Minibinder variants against superoxide reductase

Target, superoxide reductase: MLKETIRSGDWKGEKHVPVIEYEREGDLVKVEVSVGKEIPHPNTPEHHIAWIELYFHPEGGQFPILVGRVEFTNHSDPLTEPRAVFFFKTSKKGKLYALSYCNIHGLWENEVQLE

Starting binder: GYELEELDNGVILRVRPPGLKDDETFFVIARREEEDFFRVTLLKIRPGRTYARQNFAYVEYDENDLEAFARKLLRAVKEPVEEFAAQ

The predicted pose of the binder on its target:
Amino acid sequence: MLKETIRSGDWKGEKHVPVIEYEREGDLVKVEVSVGKEIPHPNTPEHHIAWIELYFHPEGGQFPILVGRVEFTNHSDPLTEPRAVFFFKTSKKGKLYALSYCNIHGLWENEVQLE
Amino acid sequence: GYELEELDNGVILRVRPPGLKDDETFFVIARREEEDFFRVTLLKIRPGRTYARQNFAYVEYDENDLEAFARKLLRAVKEPVEEFAAQ
């Protein structure tokens, strides 16, 4: 099952785990997702974070909703950074899920409660 | 001190760290991922605005002594709590 291959963990000891931070003002939510926050991840054409996705699963909802996706074009120059900021509106609480893909080490996830 | 509320798989702690403003409320929310590994959310609330930061902790979990767990948890995340509260 694909879900059994998706990894997580402690981002101070594991550079692949996407870190989710947010600010909420009323219905407006600003979310930053970053990979390699504590321990930098390699960022070369041969080894890099290829993309980040952010999902929101509203309380009482059956399915998570895609908020956004950022793909990183990994060149020597310009060199993209594996981080993105997303904005969306909701009146609800729920869960934020981040999914990231390393072209060598696969899929990594994290979650945080949106209050 | 702190106020403790039990979750299915962790705790919510309401705390007042150094540097927290009078109109702010601060929570340390720990949810168990596996064994002694906890995902920690630091939540700071002002009127009309909420901020969250992620952290983690490795803390021995004893569901029969949540006060001991809470004290260990707060020690484990002391530095990031104080940094975020003062922002």

All structures here are predicted, and the effect of each substitution is inferred from the modelled interface, not measured.

The starting binder is the reference for the first mutant, R49K/Q54H. Binder R49 forms salt bridges with target E23 and E25, while Q54 rests against target W11, I20 and V112 and hydrogen-bonds to N110 and the backbones of I20 and E111. The pair is predicted to diminish binding. No reliable pose emerges, but since lysine keeps the charge, histidine's inability to copy glutamine's hydrogen-bond geometry is a plausible cause.

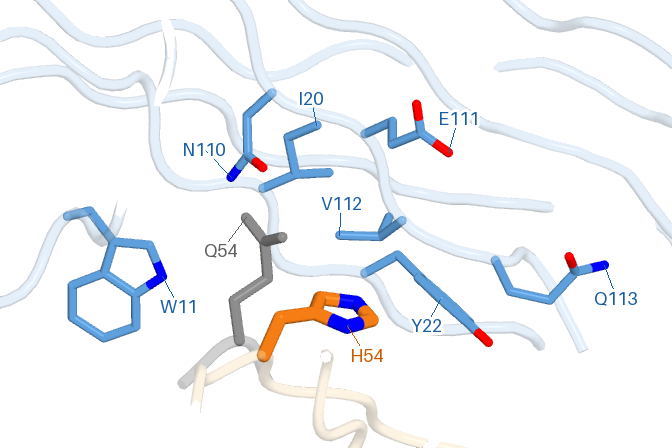
Q54H, with the old side chain gray, the new one orange, and target residues including I20, N110 and E111 blue. The close-ups each come from a single predicted structure, whose polar contacts are dashed; the text counts only contacts that most of the models share.

R53Y replaces a binder arginine that lies against target E21. Computed binding goes down sharply, and the mutant cannot be placed with confidence. A flexible, positive side chain probably suits this acidic neighbor better than a neutral ring does.

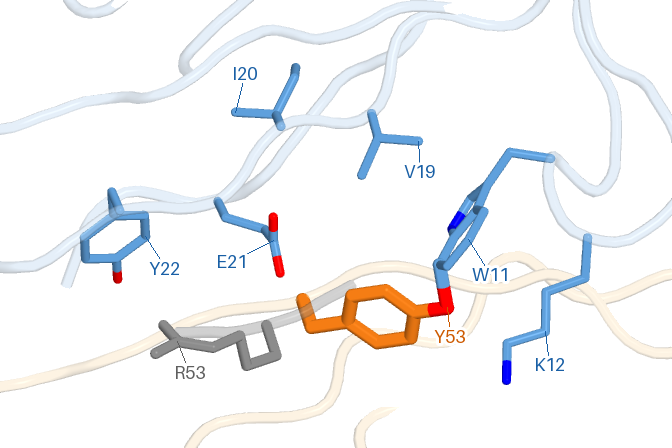
R53Y near target V19, E21 and Y22.

R49F/Q54M puts hydrophobic residues in place of the arginine paired with target E23 and E25 and the glutamine bonded to target I20, N110 and E111. The result is a large drop in predicted binding. There is no dependable pose to inspect, though neither new side chain could reproduce those polar contacts.

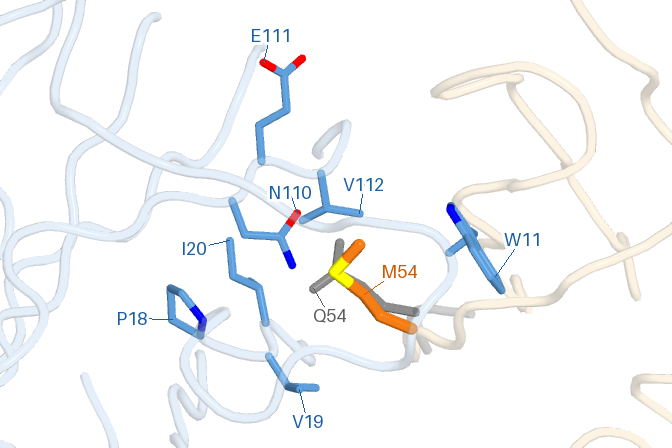
Q54M among target W11, I20, N110 and V112.

In E33L/R39V, the binder gives up a glutamate close to the like-charged target E109, and an arginine that pairs with E109, hydrogen-bonds to target S8 and N110 and touches E111. Computed binding goes up strongly, and this mutant becomes the reference. The binder shifts, with L33 settling against target S8 and V17 and V39 just grazing N110. Binder E34 reaches target G9 and D10, and G48 gains a backbone hydrogen bond to target G26, although Q54 leaves target W11 and V112. Less repulsion and less bulk may together allow a better fit.

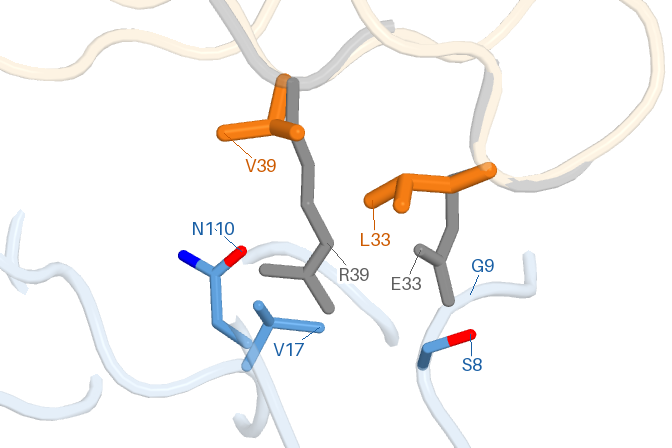
E33L/R39V by target S8, G9, V17 and N110, with the earlier binder overlaid on the mutant's pose.

R31L removes a binder side chain that hydrogen-bonds to target N110. It is predicted to diminish binding greatly and leaves the pose uncertain. Leucine's side chain cannot form that bond, which suggests that R31 helps hold the binder in place.

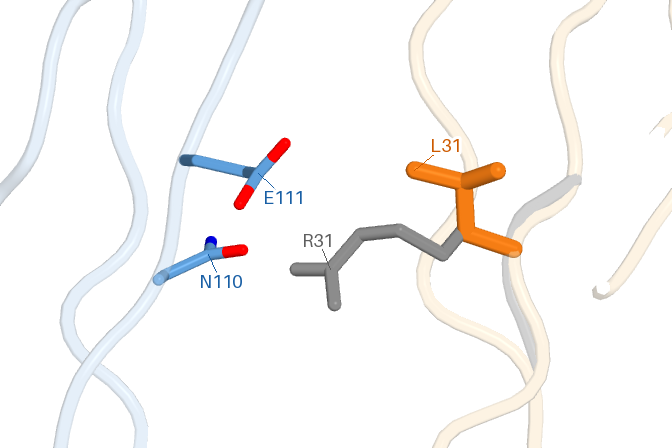
R31L beside target N110 and E111, overlaid on the reference pose.

Y51F/Q54Y alters binder Y51, which leans on target E23, and Q54, which still bonds to target I20, N110 and E111. Computed binding falls steeply, with no trustworthy pose. Position 51 loses only a hydroxyl, so the bulky ring at 54 is the likelier cause, though the two are not tested apart.

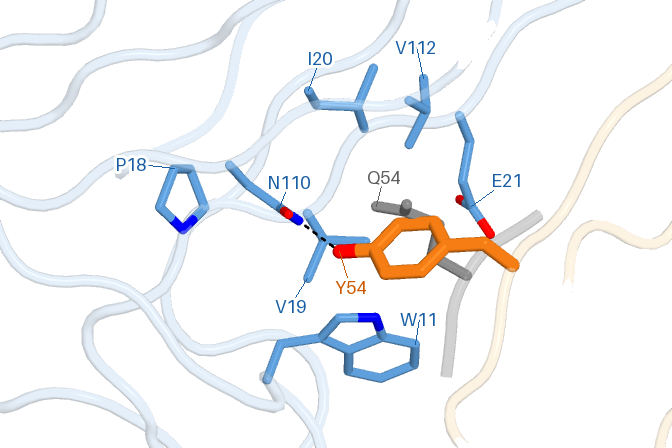
Q54Y among target W11, I20, N110 and V112.

Binder F56 covers target V17, V19 and E38, whereas Y58 has no steady partner. Changing both, as F56P/Y58N, is predicted to diminish binding severely. P56 touches only target E38, and N58 brushes target W11. Proline lacks both the aromatic ring and a backbone NH, which probably costs the valine contacts and a backbone hydrogen bond to E38, and it may distort the strand.

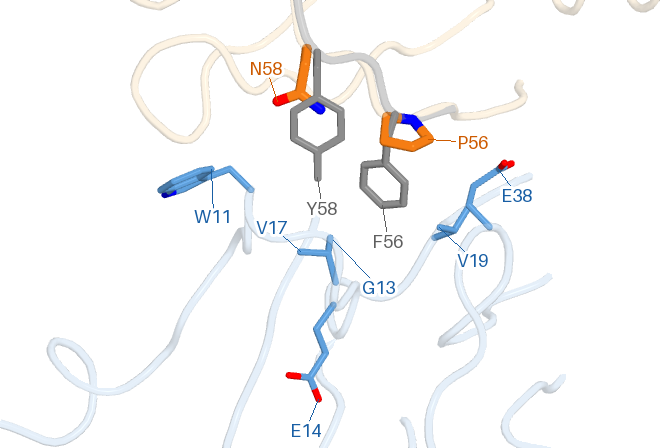
F56P/Y58N near target W11, V17, V19 and E38.

F37G/F56I removes two binder rings, one lightly touching target D10 and the other on target V17, V19 and E38. Computed binding goes down. G37 makes no lasting contact, and I56 keeps only target V17. Isoleucine seems too small to span the patch, and glycine may also loosen its strand.

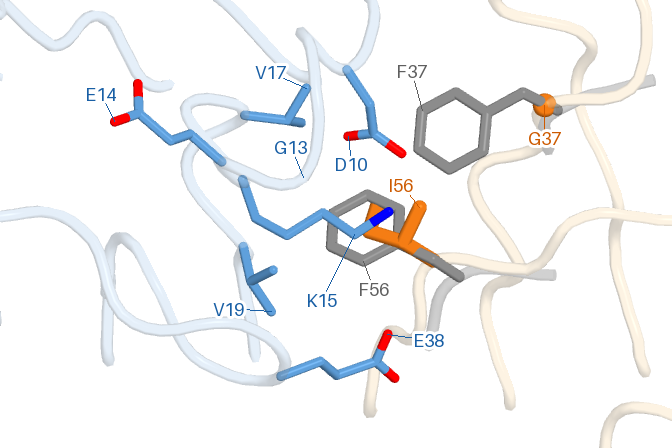
F37G/F56I near target D10, V17, V19 and E38.

I12R changes a binder residue with no consistent target contact. The substitution is predicted to boost binding and is carried into the reference. R12 just reaches target E115, and binder Q54 regains contact with target V112. Attraction to the acidic surface may contribute, but so faint a contact is not a full explanation.

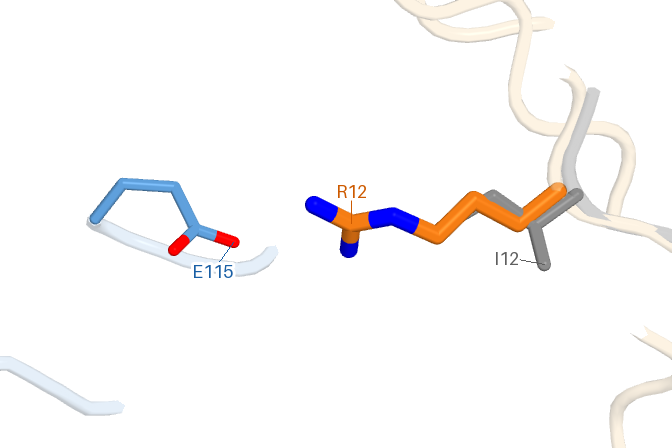
I12R and target E115.

E6R/Y51R places arginines at binder position 6, which has no steady contact, and position 51, which lies against target E23. Computed binding rises, making this the reference. R6 stays out of contact, and R51 rests on E23 without a salt bridge. Binder L33 gains target G9 and T50 gains target E115, while E34 loses its bond to the target D10 backbone. The more positive charge plausibly complements this glutamate-rich face.

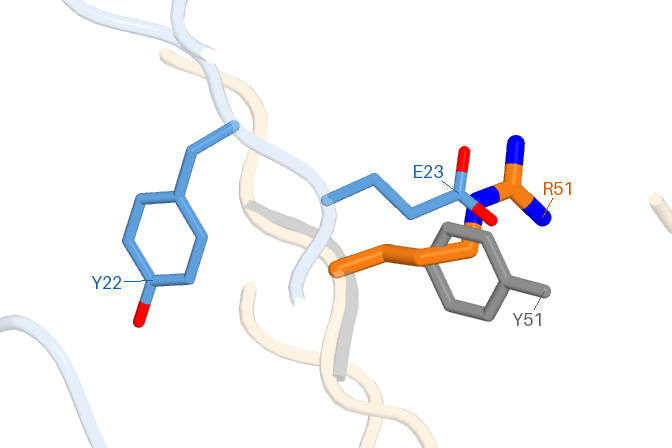
Y51R beside target Y22 and E23.

E34I/F56H replaces a binder glutamate touching target G9 near the like-charged D10, and the ring now spread over target E14, V17, V19 and E38. Predicted binding declines. I34 contacts target G9 and D10, H56 keeps most of the ring's partners and bonds to the target V17 backbone, and binder F37 loses target G9. The contacts do not clearly explain the decline, though histidine may be too polar for the valines.

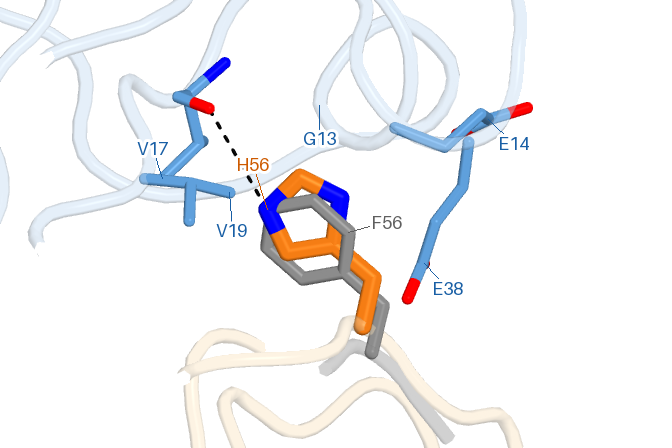
F56H among target E14, V17, V19 and E38.

R49L/Y58W changes binder R49, which pairs with target E23 and touches E25, and Y58, which skims target E14. Computed binding is essentially unchanged, and the reference stays. L49 lies against both E23 and E25, and W58 rests on E14 and hydrogen-bonds to it, but binder G48 and T50 lose target G26 and E115, respectively. Gains and losses may cancel, or the salt bridge may matter little.

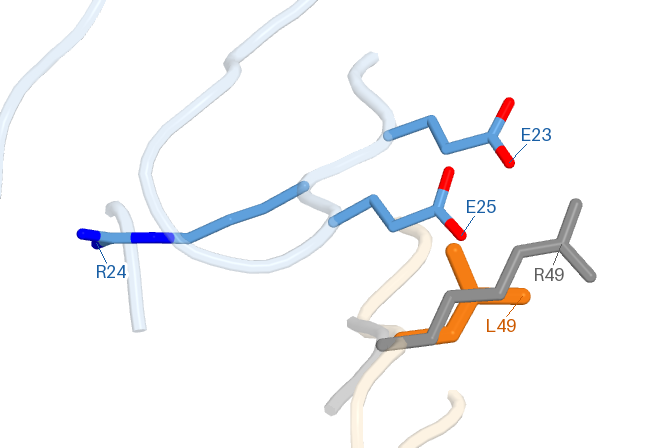
R49L alongside target E23, R24 and E25.

A52K lengthens a binder alanine that sits against target Y22 and pairs with its backbone. Computed binding drops markedly. K52 keeps those contacts and adds target V112, a hydrogen bond to the Q113 backbone and a salt bridge to E115. However, binder L33, T41 and G48 lose target S8, V112 and G26, respectively, so the long side chain appears to disturb the wider fit.

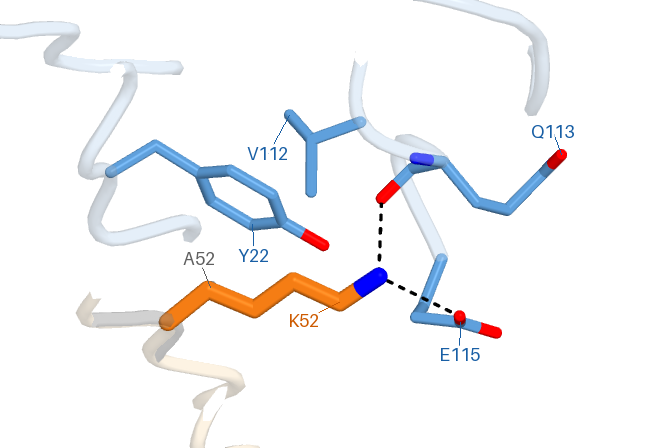
A52K among target Y22, V112, Q113 and E115.

E34H/A52R changes the same alanine on target Y22, along with the binder glutamate beside target G9 and D10. It is predicted to diminish binding substantially. R52 reaches target I20 and V112, and H34 only grazes target D10 and W11. Binder R31 loses target N110, and L33 loses target S8 and G9. As with lysine, crowding at position 52 is a likely cause.

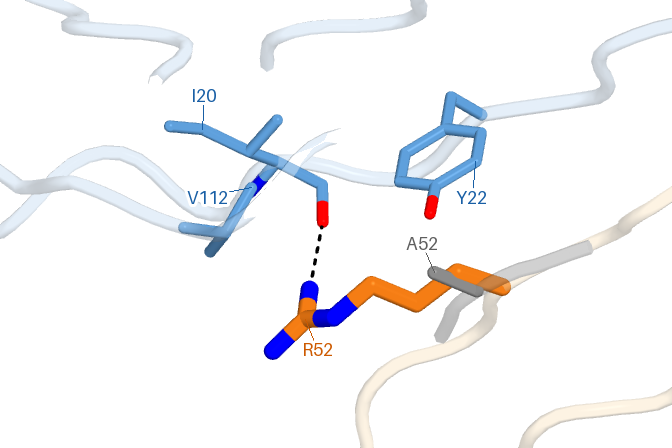
A52R next to target I20, Y22 and V112.

F37R/R49K exchanges the binder ring lying over target G9, G13 and E14, and the arginine at target E23 and E25. Computed binding goes down. R37 turns to target W11 and the D10 backbone, while K49 has no salt bridge and scarcely meets target R24. The ring may suit this glycine-rich surface better, though either substitution could be responsible.

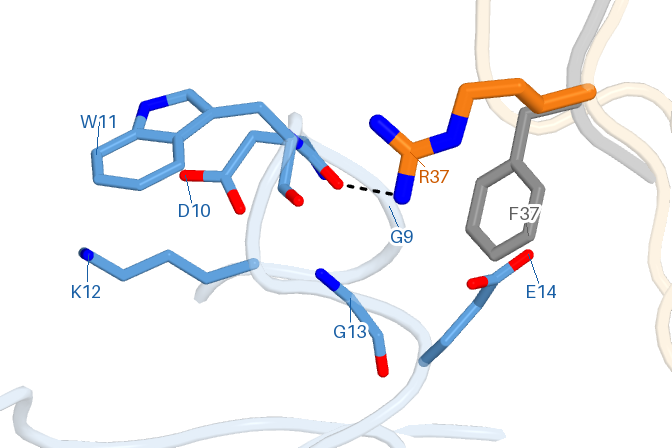
F37R beside target G9, D10, W11, G13 and E14.

N55R replaces a binder asparagine that hydrogen-bonds to target E38. Predicted binding holds level, so the substitution is not kept. R55 forms a salt bridge with E38, while the binder Q54 backbone loses a hydrogen bond to target K37, apparently an even trade.

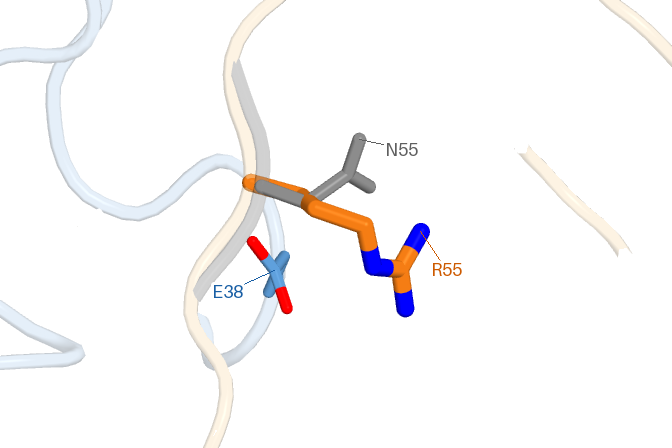
N55R and target E38.

The best design overall is E6R/I12R/E33L/R39V/Y51R, with a confidently modelled interface and far better predicted binding than the start: GYELERLDNGVRLRVRPPGLKDDETFFVIARRLEEDFFVVTLLKIRPGRTRARQNFAYVEYDENDLEAFARKLLRAVKEPVEEFAAQ

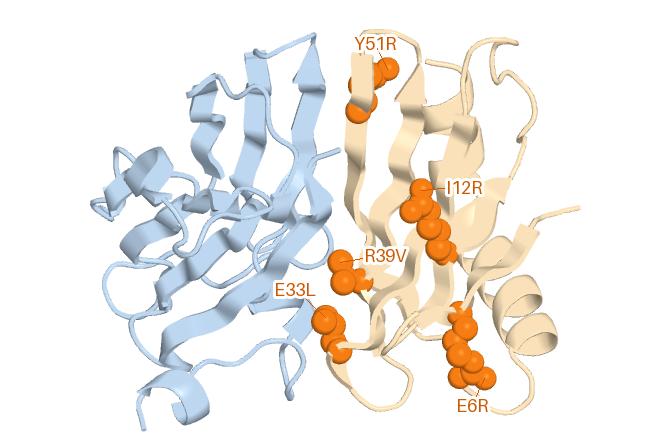
The final complex, with the target pale blue, the binder pale orange, and side chains that differ from the start as orange spheres.

The predictions favor a binder that pairs backbone to backbone with the target, through G48, T50 and A52 to target G26, R24 and Y22. Position 52 should stay small, since long side chains there add contacts yet lower computed binding. Glutamine is favored at 54 for its hydrogen bonds to target I20, N110 and E111: every mutant replacing it fares worse, although each carries a second substitution. Single substitutions support arginine at 31, by target N110, and at 53, by target E21.

Around this core, the predictions favor phenylalanine at binder 56, over target V17 and V19, and probably at 37, over target G9 and G13, along with leucine at 33 combined with valine at 39. Added arginines help at 12 and at 6 and 51 together, but make no clear difference at 55. The things to avoid are bulk at 52, proline in the pairing strand, smaller or polar replacements for the two phenylalanines, and probably an acidic residue facing target E109.